Mutating a nanobody against ribosomal protein bL21

The starting design was a 124-residue nanobody modelled against the large ribosomal subunit protein bL21. It sat on a patch of strands and adjoining loops, with CDR2 spread across a largely hydrophobic surface, CDR1 beside it and CDR3 along one strand. All structures and binding effects described here were predicted, and none was measured.

Target sequence: MYAVFQSGGKQHRVSEGQTIRLEKLDIATGETIEFDQVLMIANGEEINIGAPLVDGGKIKAEIIAHGRGEKIKIVKFRRRKHYRKQQGHRQWFTDVKITGISA

Starting nanobody: ELQLVESGGGLVQAGGSLTVSCAASGRIANILLMGWSRQAPGKERELVAGIFYYGITFYADSVKGRFTISRDNAKNTLYLQMNSLKPEDTAMYYCAAWARTGGTGYVTRNDAYWGQGTQVTVSG

In silico complex, binder last:
Amino acid sequence: MYAVFQSGGKQHRVSEGQTIRLEKLDIATGETIEFDQVLMIANGEEINIGAPLVDGGKIKAEIIAHGRGEKIKIVKFRRRKHYRKQQGHRQWFTDVKITGISA
Amino acid sequence: ELQLVESGGGLVQAGGSLTVSCAASGRIANILLMGWSRQAPGKERELVAGIFYYGITFYADSVKGRFTISRDNAKNTLYLQMNSLKPEDTAMYYCAAWARTGGTGYVTRNDAYWGQGTQVTVSG
Repeated sequence: MYAVFQSGGKQHRVSEGQTIRLEKLDIATGETIEFDQVLMIANGEEINIGAPLVDGGKIKAEIIAHGRGEKIKIVKFRRRKHYRKQQGHRQWFTDVKITGISA
Repeated sequence: ELQLVESGGGLVQAGGSLTVSCAASGRIANILLMGWSRQAPGKERELVAGIFYYGITFYADSVKGRFTISRDNAKNTLYLQMNSLKPEDTAMYYCAAWARTGGTGYVTRNDAYWGQGTQVTVSG
């Protein structure tokens, strides 16, 4: 059984027991969350496809960890100064474990 | 009736690339999802890539980052670009479409339309 759901403007294909990385959620580790933006649920050969959302579709997950990604160097040029500046840029993330898929 | 015809399969060496195509004709209305499934001998079909009618795509973990699904609505043609091919990608690749069964948009496998398949064989 797997589902496709949308969170943070991104789609995720997940199975129960899978850990995935999402954009940061403001929920403490160890807490549970439900996602209701479910686009499809596949159970073996039976596929339930939303138009666009599966009615009553829910994905349960446990918050495993929060963190911040590695820095991404950004190169800037200033036209009058002719120098190169590097800046770090990081995005916060939340890892969740999928504990249930239902409709 | 909706008809799906695949083409572009063949023999390719590991690490190579291949594009398969699926021409759709006939009744195209009410399609919610199109995609590519593959089946190796003795294995179940695996839906490796899909594209919803509103343009969102998804991939199986086994192909994510290597395969790209796309659609040309003007030609009613679905594509699968396969890069960095591996011997385990060897399978019959089927184009599929899932149409609305009536009511509010639920579909089952029994409402799916399938092409005849195109063989992809990855050697090496």

Numbering is sequential along each chain, with no antibody scheme, and residues belong to the binder unless marked as the target's. L32, L33, F52 and W98 gathered around target I49. F52 also reached target L39 and M40, F58 lay against target V4, R13 and M40, and R109 formed a salt bridge with target E45.

Trial 1 changed Y to W at position 59 in CDR2 and Y to L at position 106 in CDR3. Y59 had grazed target R13, and Y106 had rested on target N48. For this variant, predicted affinity held steady. Both replacements kept those contacts, suggesting that neither tyrosine was essential. The starting design remained the parent sequence.

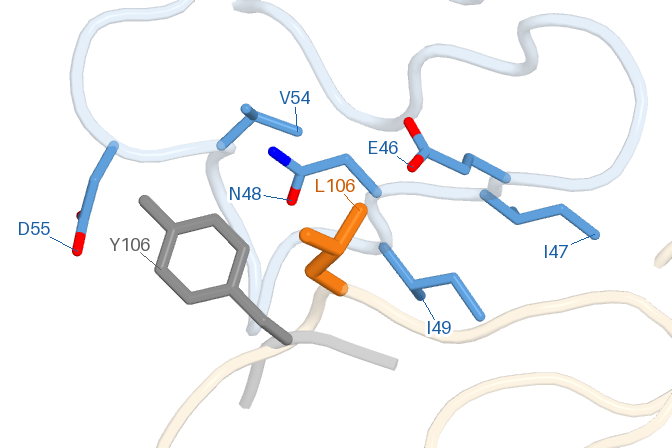
Y to L at position 106 beside target N48, with the old side chain gray, the new one orange and target residues blue. The close-ups each come from a single predicted structure, whose polar contacts are dashed; some don't hold up in repeat predictions, and the text doesn't count them.

Trial 2 combined L to M at position 32, L to F at position 33 and I to T at position 56. Both CDR1 leucines had touched target I49, L33 also target M40, and I56 in CDR2 target Q11. With these in place, the binder was predicted to underperform the parent sequence badly. No reliable pose emerged, so contacts could not explain the loss.

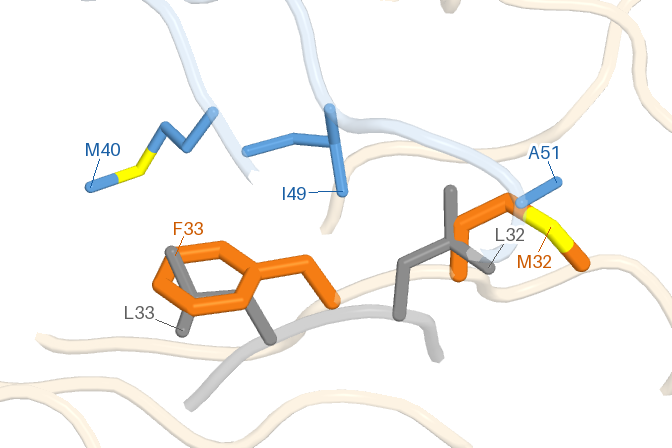
L to F at position 33 and L to M at position 32, near target M40 and I49.

Trial 3 changed L to W at position 32 and F to V at position 52, both neighbours of target I49. The prediction was a large loss in affinity. The variant could not be placed with confidence. Added bulk at one position or a cavity at the other may have spoiled the hydrophobic cluster.

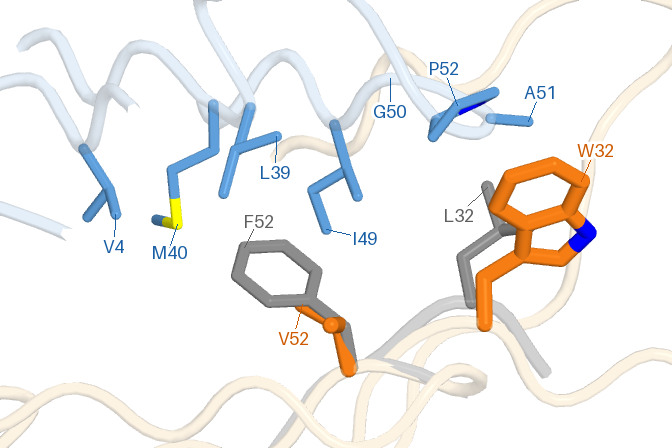
F to V at position 52 and L to W at position 32 near target M40 and I49, with the variant laid onto the earlier pose.

Trial 4 changed G to N at position 105, Y to V at position 106 and T to K at position 108, all in CDR3. G105 and T108 had only brushed target I49 and I47 respectively, while Y106 lay on target N48. Modelled binding improved, and this became the parent sequence. N105 hydrogen-bonded to the backbone of target I49, V106 contacted target E46 and N48, and K108 skimmed target E45 and E46. R109 traded its salt bridge for hydrogen bonds to the backbone of target G44 and E45, plus contact with target I47. Better pairing along the strand plausibly outweighed L33 losing target M40 and W98 losing target I49, though no single mutation could be credited.

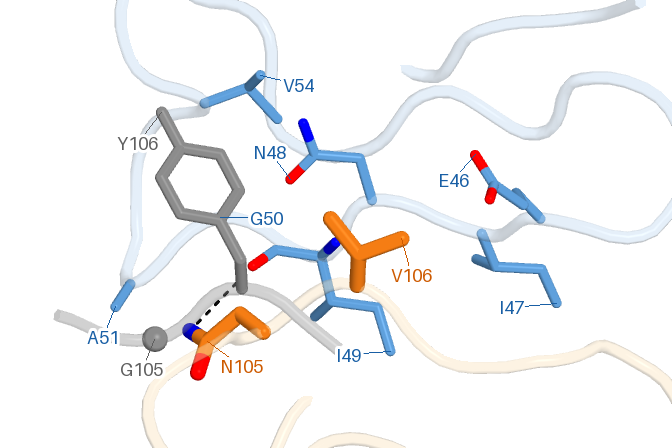
G to N at position 105 and Y to V at position 106, along target E46 to A51.

Trial 5 changed T to V at position 57, a CDR2 residue in marginal contact with target Q11. The variant was expected to bind about as well as the parent sequence and was not kept. Valine was equally peripheral, so the hydroxyl probably contributed little.

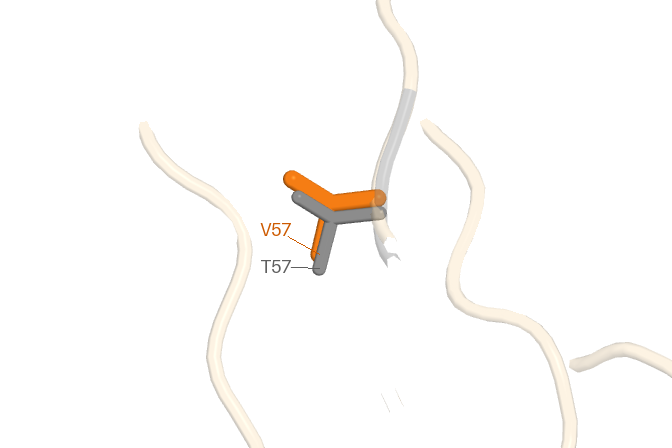
T to V at position 57, with no target residue close enough to draw.

Trial 6 changed W to F at position 98 and T to R at position 101 in CDR3. W98 had leaned on target I47, while T101 had no steady contact. The variant was computed to bind more strongly and became the parent sequence. F98 reached both target I47 and I49, whereas R101 found no lasting partner. The smaller ring may have fitted the two isoleucines better, but the arginine's effect was not tested separately.

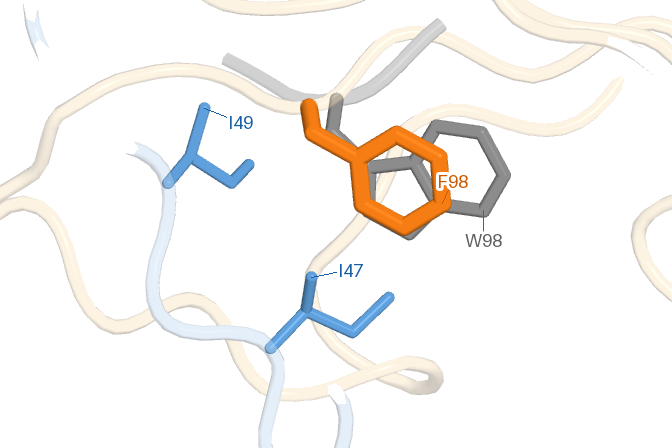
W to F at position 98, beside target I47 and I49.

Trial 7 changed R to M at position 109, where arginine had bonded to the backbone of target G44 and E45 and touched target I47. Predicted affinity stayed level, and arginine was retained. Methionine kept only the packing and backbone bond with target E45, hinting that these mattered more than the charge.

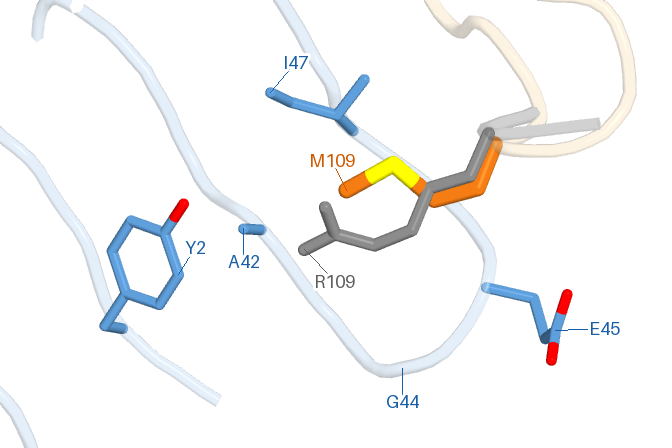
R to M at position 109, near target G44, E45 and I47.

Trial 8 combined F to Y at position 52, N to W at position 105 and V to K at position 107. F52 had occupied the hydrophobic cluster, while N105 and V107 had paired with the backbone of target I49 and I47 respectively. With these mutations, the binder fell far below the parent sequence in predicted binding. There was no trustworthy pose, so a buried hydroxyl or disrupted strand pairing remained guesses.

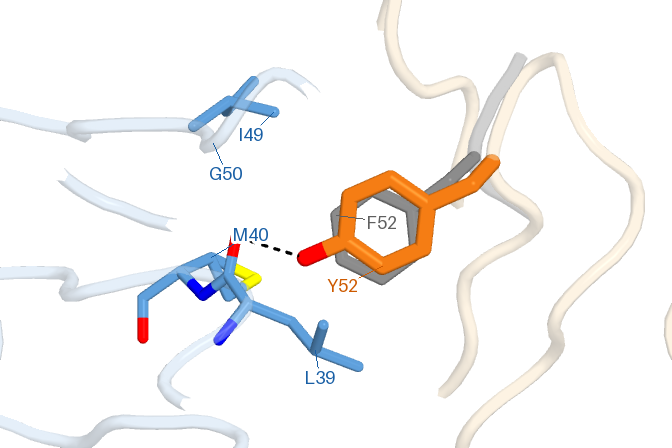
F to Y at position 52, near target L39, M40 and I49.

Trial 9 changed I to T at position 28, a CDR1 residue with no consistent target contact. The computed result was a loss in affinity. T28 made no steady contact either, but F98 lost target I49, and A60 lost a contact it had acquired with target R13. The isoleucine may have supported the loops indirectly.

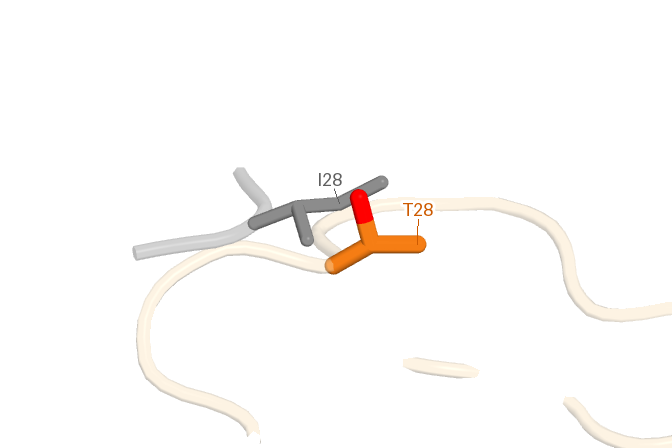
I to T at position 28, with no target residue near enough to show.

Trial 10 changed F to W at position 52, F to I at position 98 and V to N at position 107. Both phenylalanines had touched target I49, and V107 had paired with target I47. Modelled binding deteriorated sharply versus the parent sequence. Reshaping two hydrophobic contacts at once may have been too much, but no dependable pose was available to check.

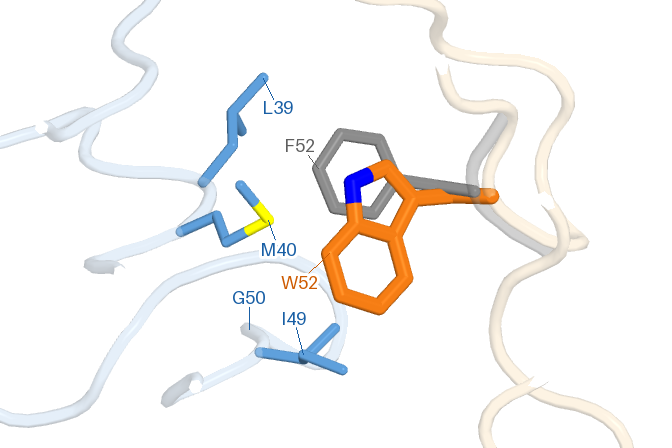
F to W at position 52 near target L39, M40 and I49, with the variant laid onto the earlier pose.

Trial 11 changed L to F at position 33, N to D at position 105 and V to T at position 106. L33 and N105 had engaged target I49, and V106 target E46 and N48. The variant was expected to bind far less avidly than the parent sequence. F33 still touched target I49, but L32 no longer did, and T106 kept only target N48. D105 lost the hydrogen bonds and lay on target A51, close to target D55. Charge repulsion and broken strand pairing probably contributed.

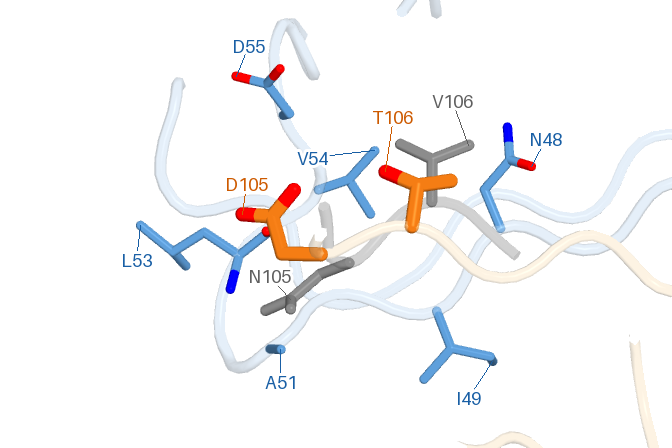
N to D at position 105 and V to T at position 106 near target N48, A51 and D55, with the old binder laid onto the new pose.

Trial 12 changed Y to T at position 54, Y to E at position 59 and F to Y at position 98. Y54 in CDR2 had covered target P52 and bonded to its backbone, Y59 had grazed target R13, and F98 had spanned target I47 and I49. Binding was predicted to be weaker than for the parent sequence. E59 and Y98 preserved their contacts, but T54 hardly reached target P52, and R109 lost target I47. Losing the ring against proline was a plausible cause.

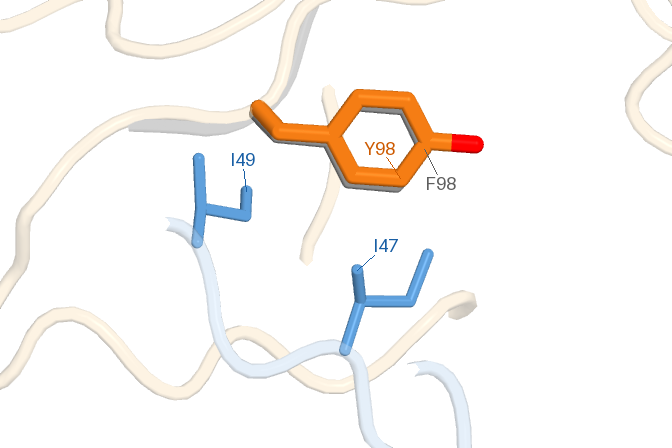
F to Y at position 98, beside target I47 and I49.

Trial 13 changed F to S at position 52 and Y to R at position 54, whose rings had together covered target L39, M40, I49 and P52. Predicted affinity declined steeply. S52 only brushed target I49, R54 only brushed target G50 and P52, and contacts shifted elsewhere, with F58 losing target V4. Polar side chains presumably suited this greasy surface poorly.

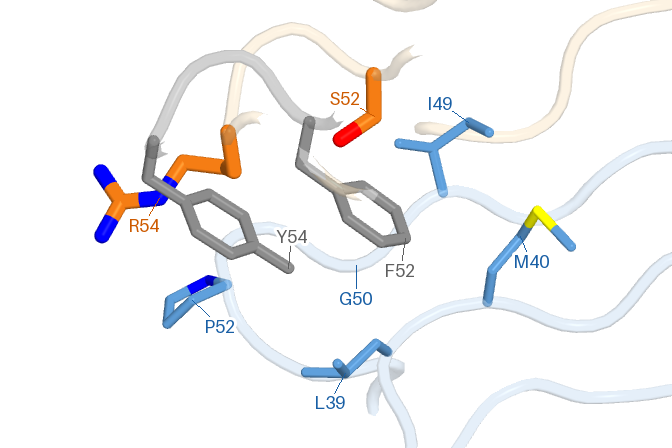
Y to R at position 54 and F to S at position 52, near target M40, I49 and P52.

Trial 14 changed I to G at position 56, V to R at position 106 and K to S at position 108. I56 had contacted target Q11, V106 target E46 and N48, and K108, faintly, target E45 and E46. This binder roughly matched the parent sequence in the prediction and was not adopted. R106 added a salt bridge to target E46, and S108 stayed peripheral. G56 scarcely met target Q11 and Y54 lost its hydrogen bond, so gains and losses may have cancelled.

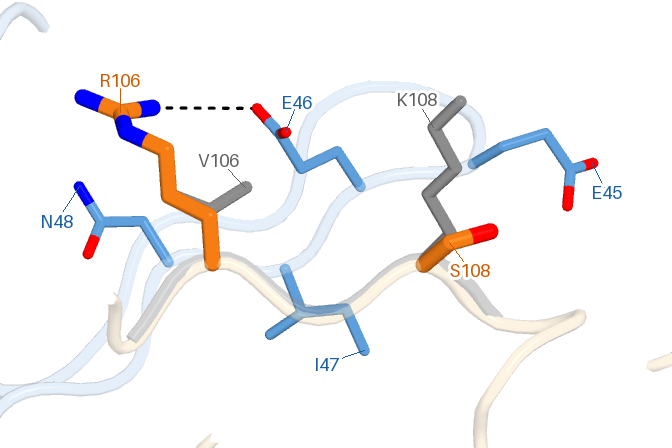
V to R at position 106 and K to S at position 108, along target E45 to N48.

Trial 15 changed I to A at position 56, where isoleucine had rested on target Q11. The calculation gave a gain in affinity, making this the parent sequence. Alanine still reached target Q11, and Y53 gained a hydrogen bond to the backbone of target A51, although A60 lost target R13. A methyl group may have let CDR2 settle while preserving the contact that glycine had nearly lost.

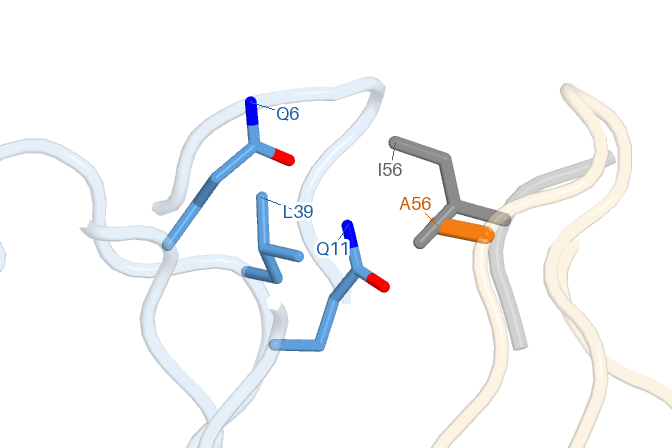
I to A at position 56, near target Q6, Q11 and L39.

Trial 16 changed F to L at positions 52 and 58, and R to G at position 109. F52 had covered target L39, M40 and I49, F58 target V4 and M40, and R109 had held target G44, E45 and I47. Computed binding was far poorer than for the parent sequence. No convincing pose was found, though smaller hydrophobic side chains and a floppier CDR3 could both have hurt.

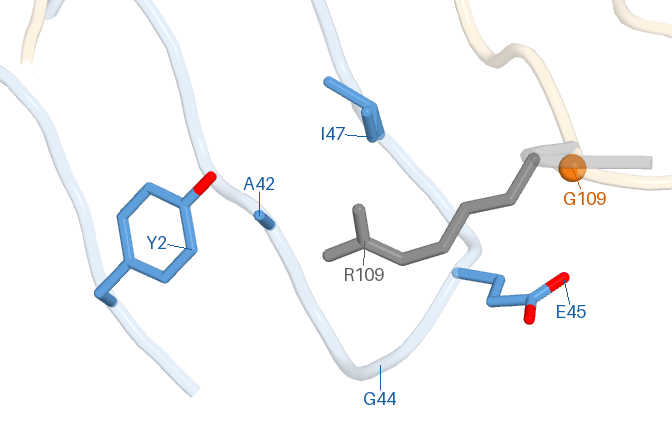
R to G at position 109, near target G44, E45 and I47.

The best design came from trial 15 and was predicted to bind far better than the start, with a confidently modelled interface. It carried N105, V106 and K108 from trial 4, F98 and R101 from trial 6, and A56.

Final nanobody: ELQLVESGGGLVQAGGSLTVSCAASGRIANILLMGWSRQAPGKERELVAGIFYYGATFYADSVKGRFTISRDNAKNTLYLQMNSLKPEDTAMYYCAAFARRGGTNVVKRNDAYWGQGTQVTVSG

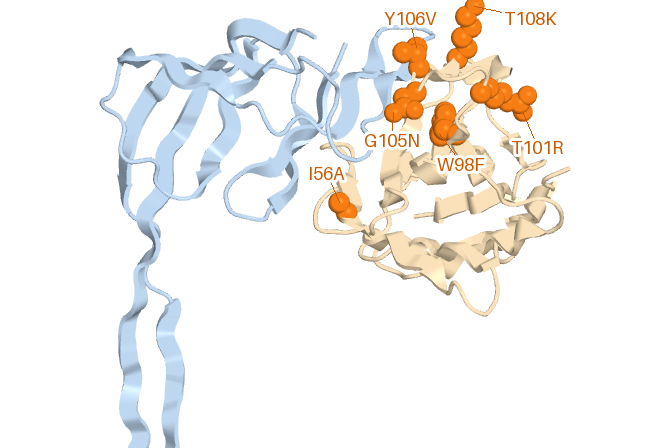
The final complex, with the target pale blue, the binder pale orange and side chains that differ from the start as orange spheres.

Overall, the predictions favored hydrophobic cover around target I49, supplied by leucines at 32 and 33 and phenylalanines at 52 and 98, flanked by F58 on target V4 and M40 and Y54 on target P52. They also favored a CDR3 that paired with the target's backbone through N105, V107 and position 109, along with a small alanine at 56. Positions 57, 59, 106, 108 and 109 tolerated some variation. The predictions argued against threonine at 28 and, less directly, against an acidic residue at 105 or losing the ring at 54. Every variant that replaced F52 fared far worse in the modelling, so although each carried other mutations too, keeping that phenylalanine looked safest.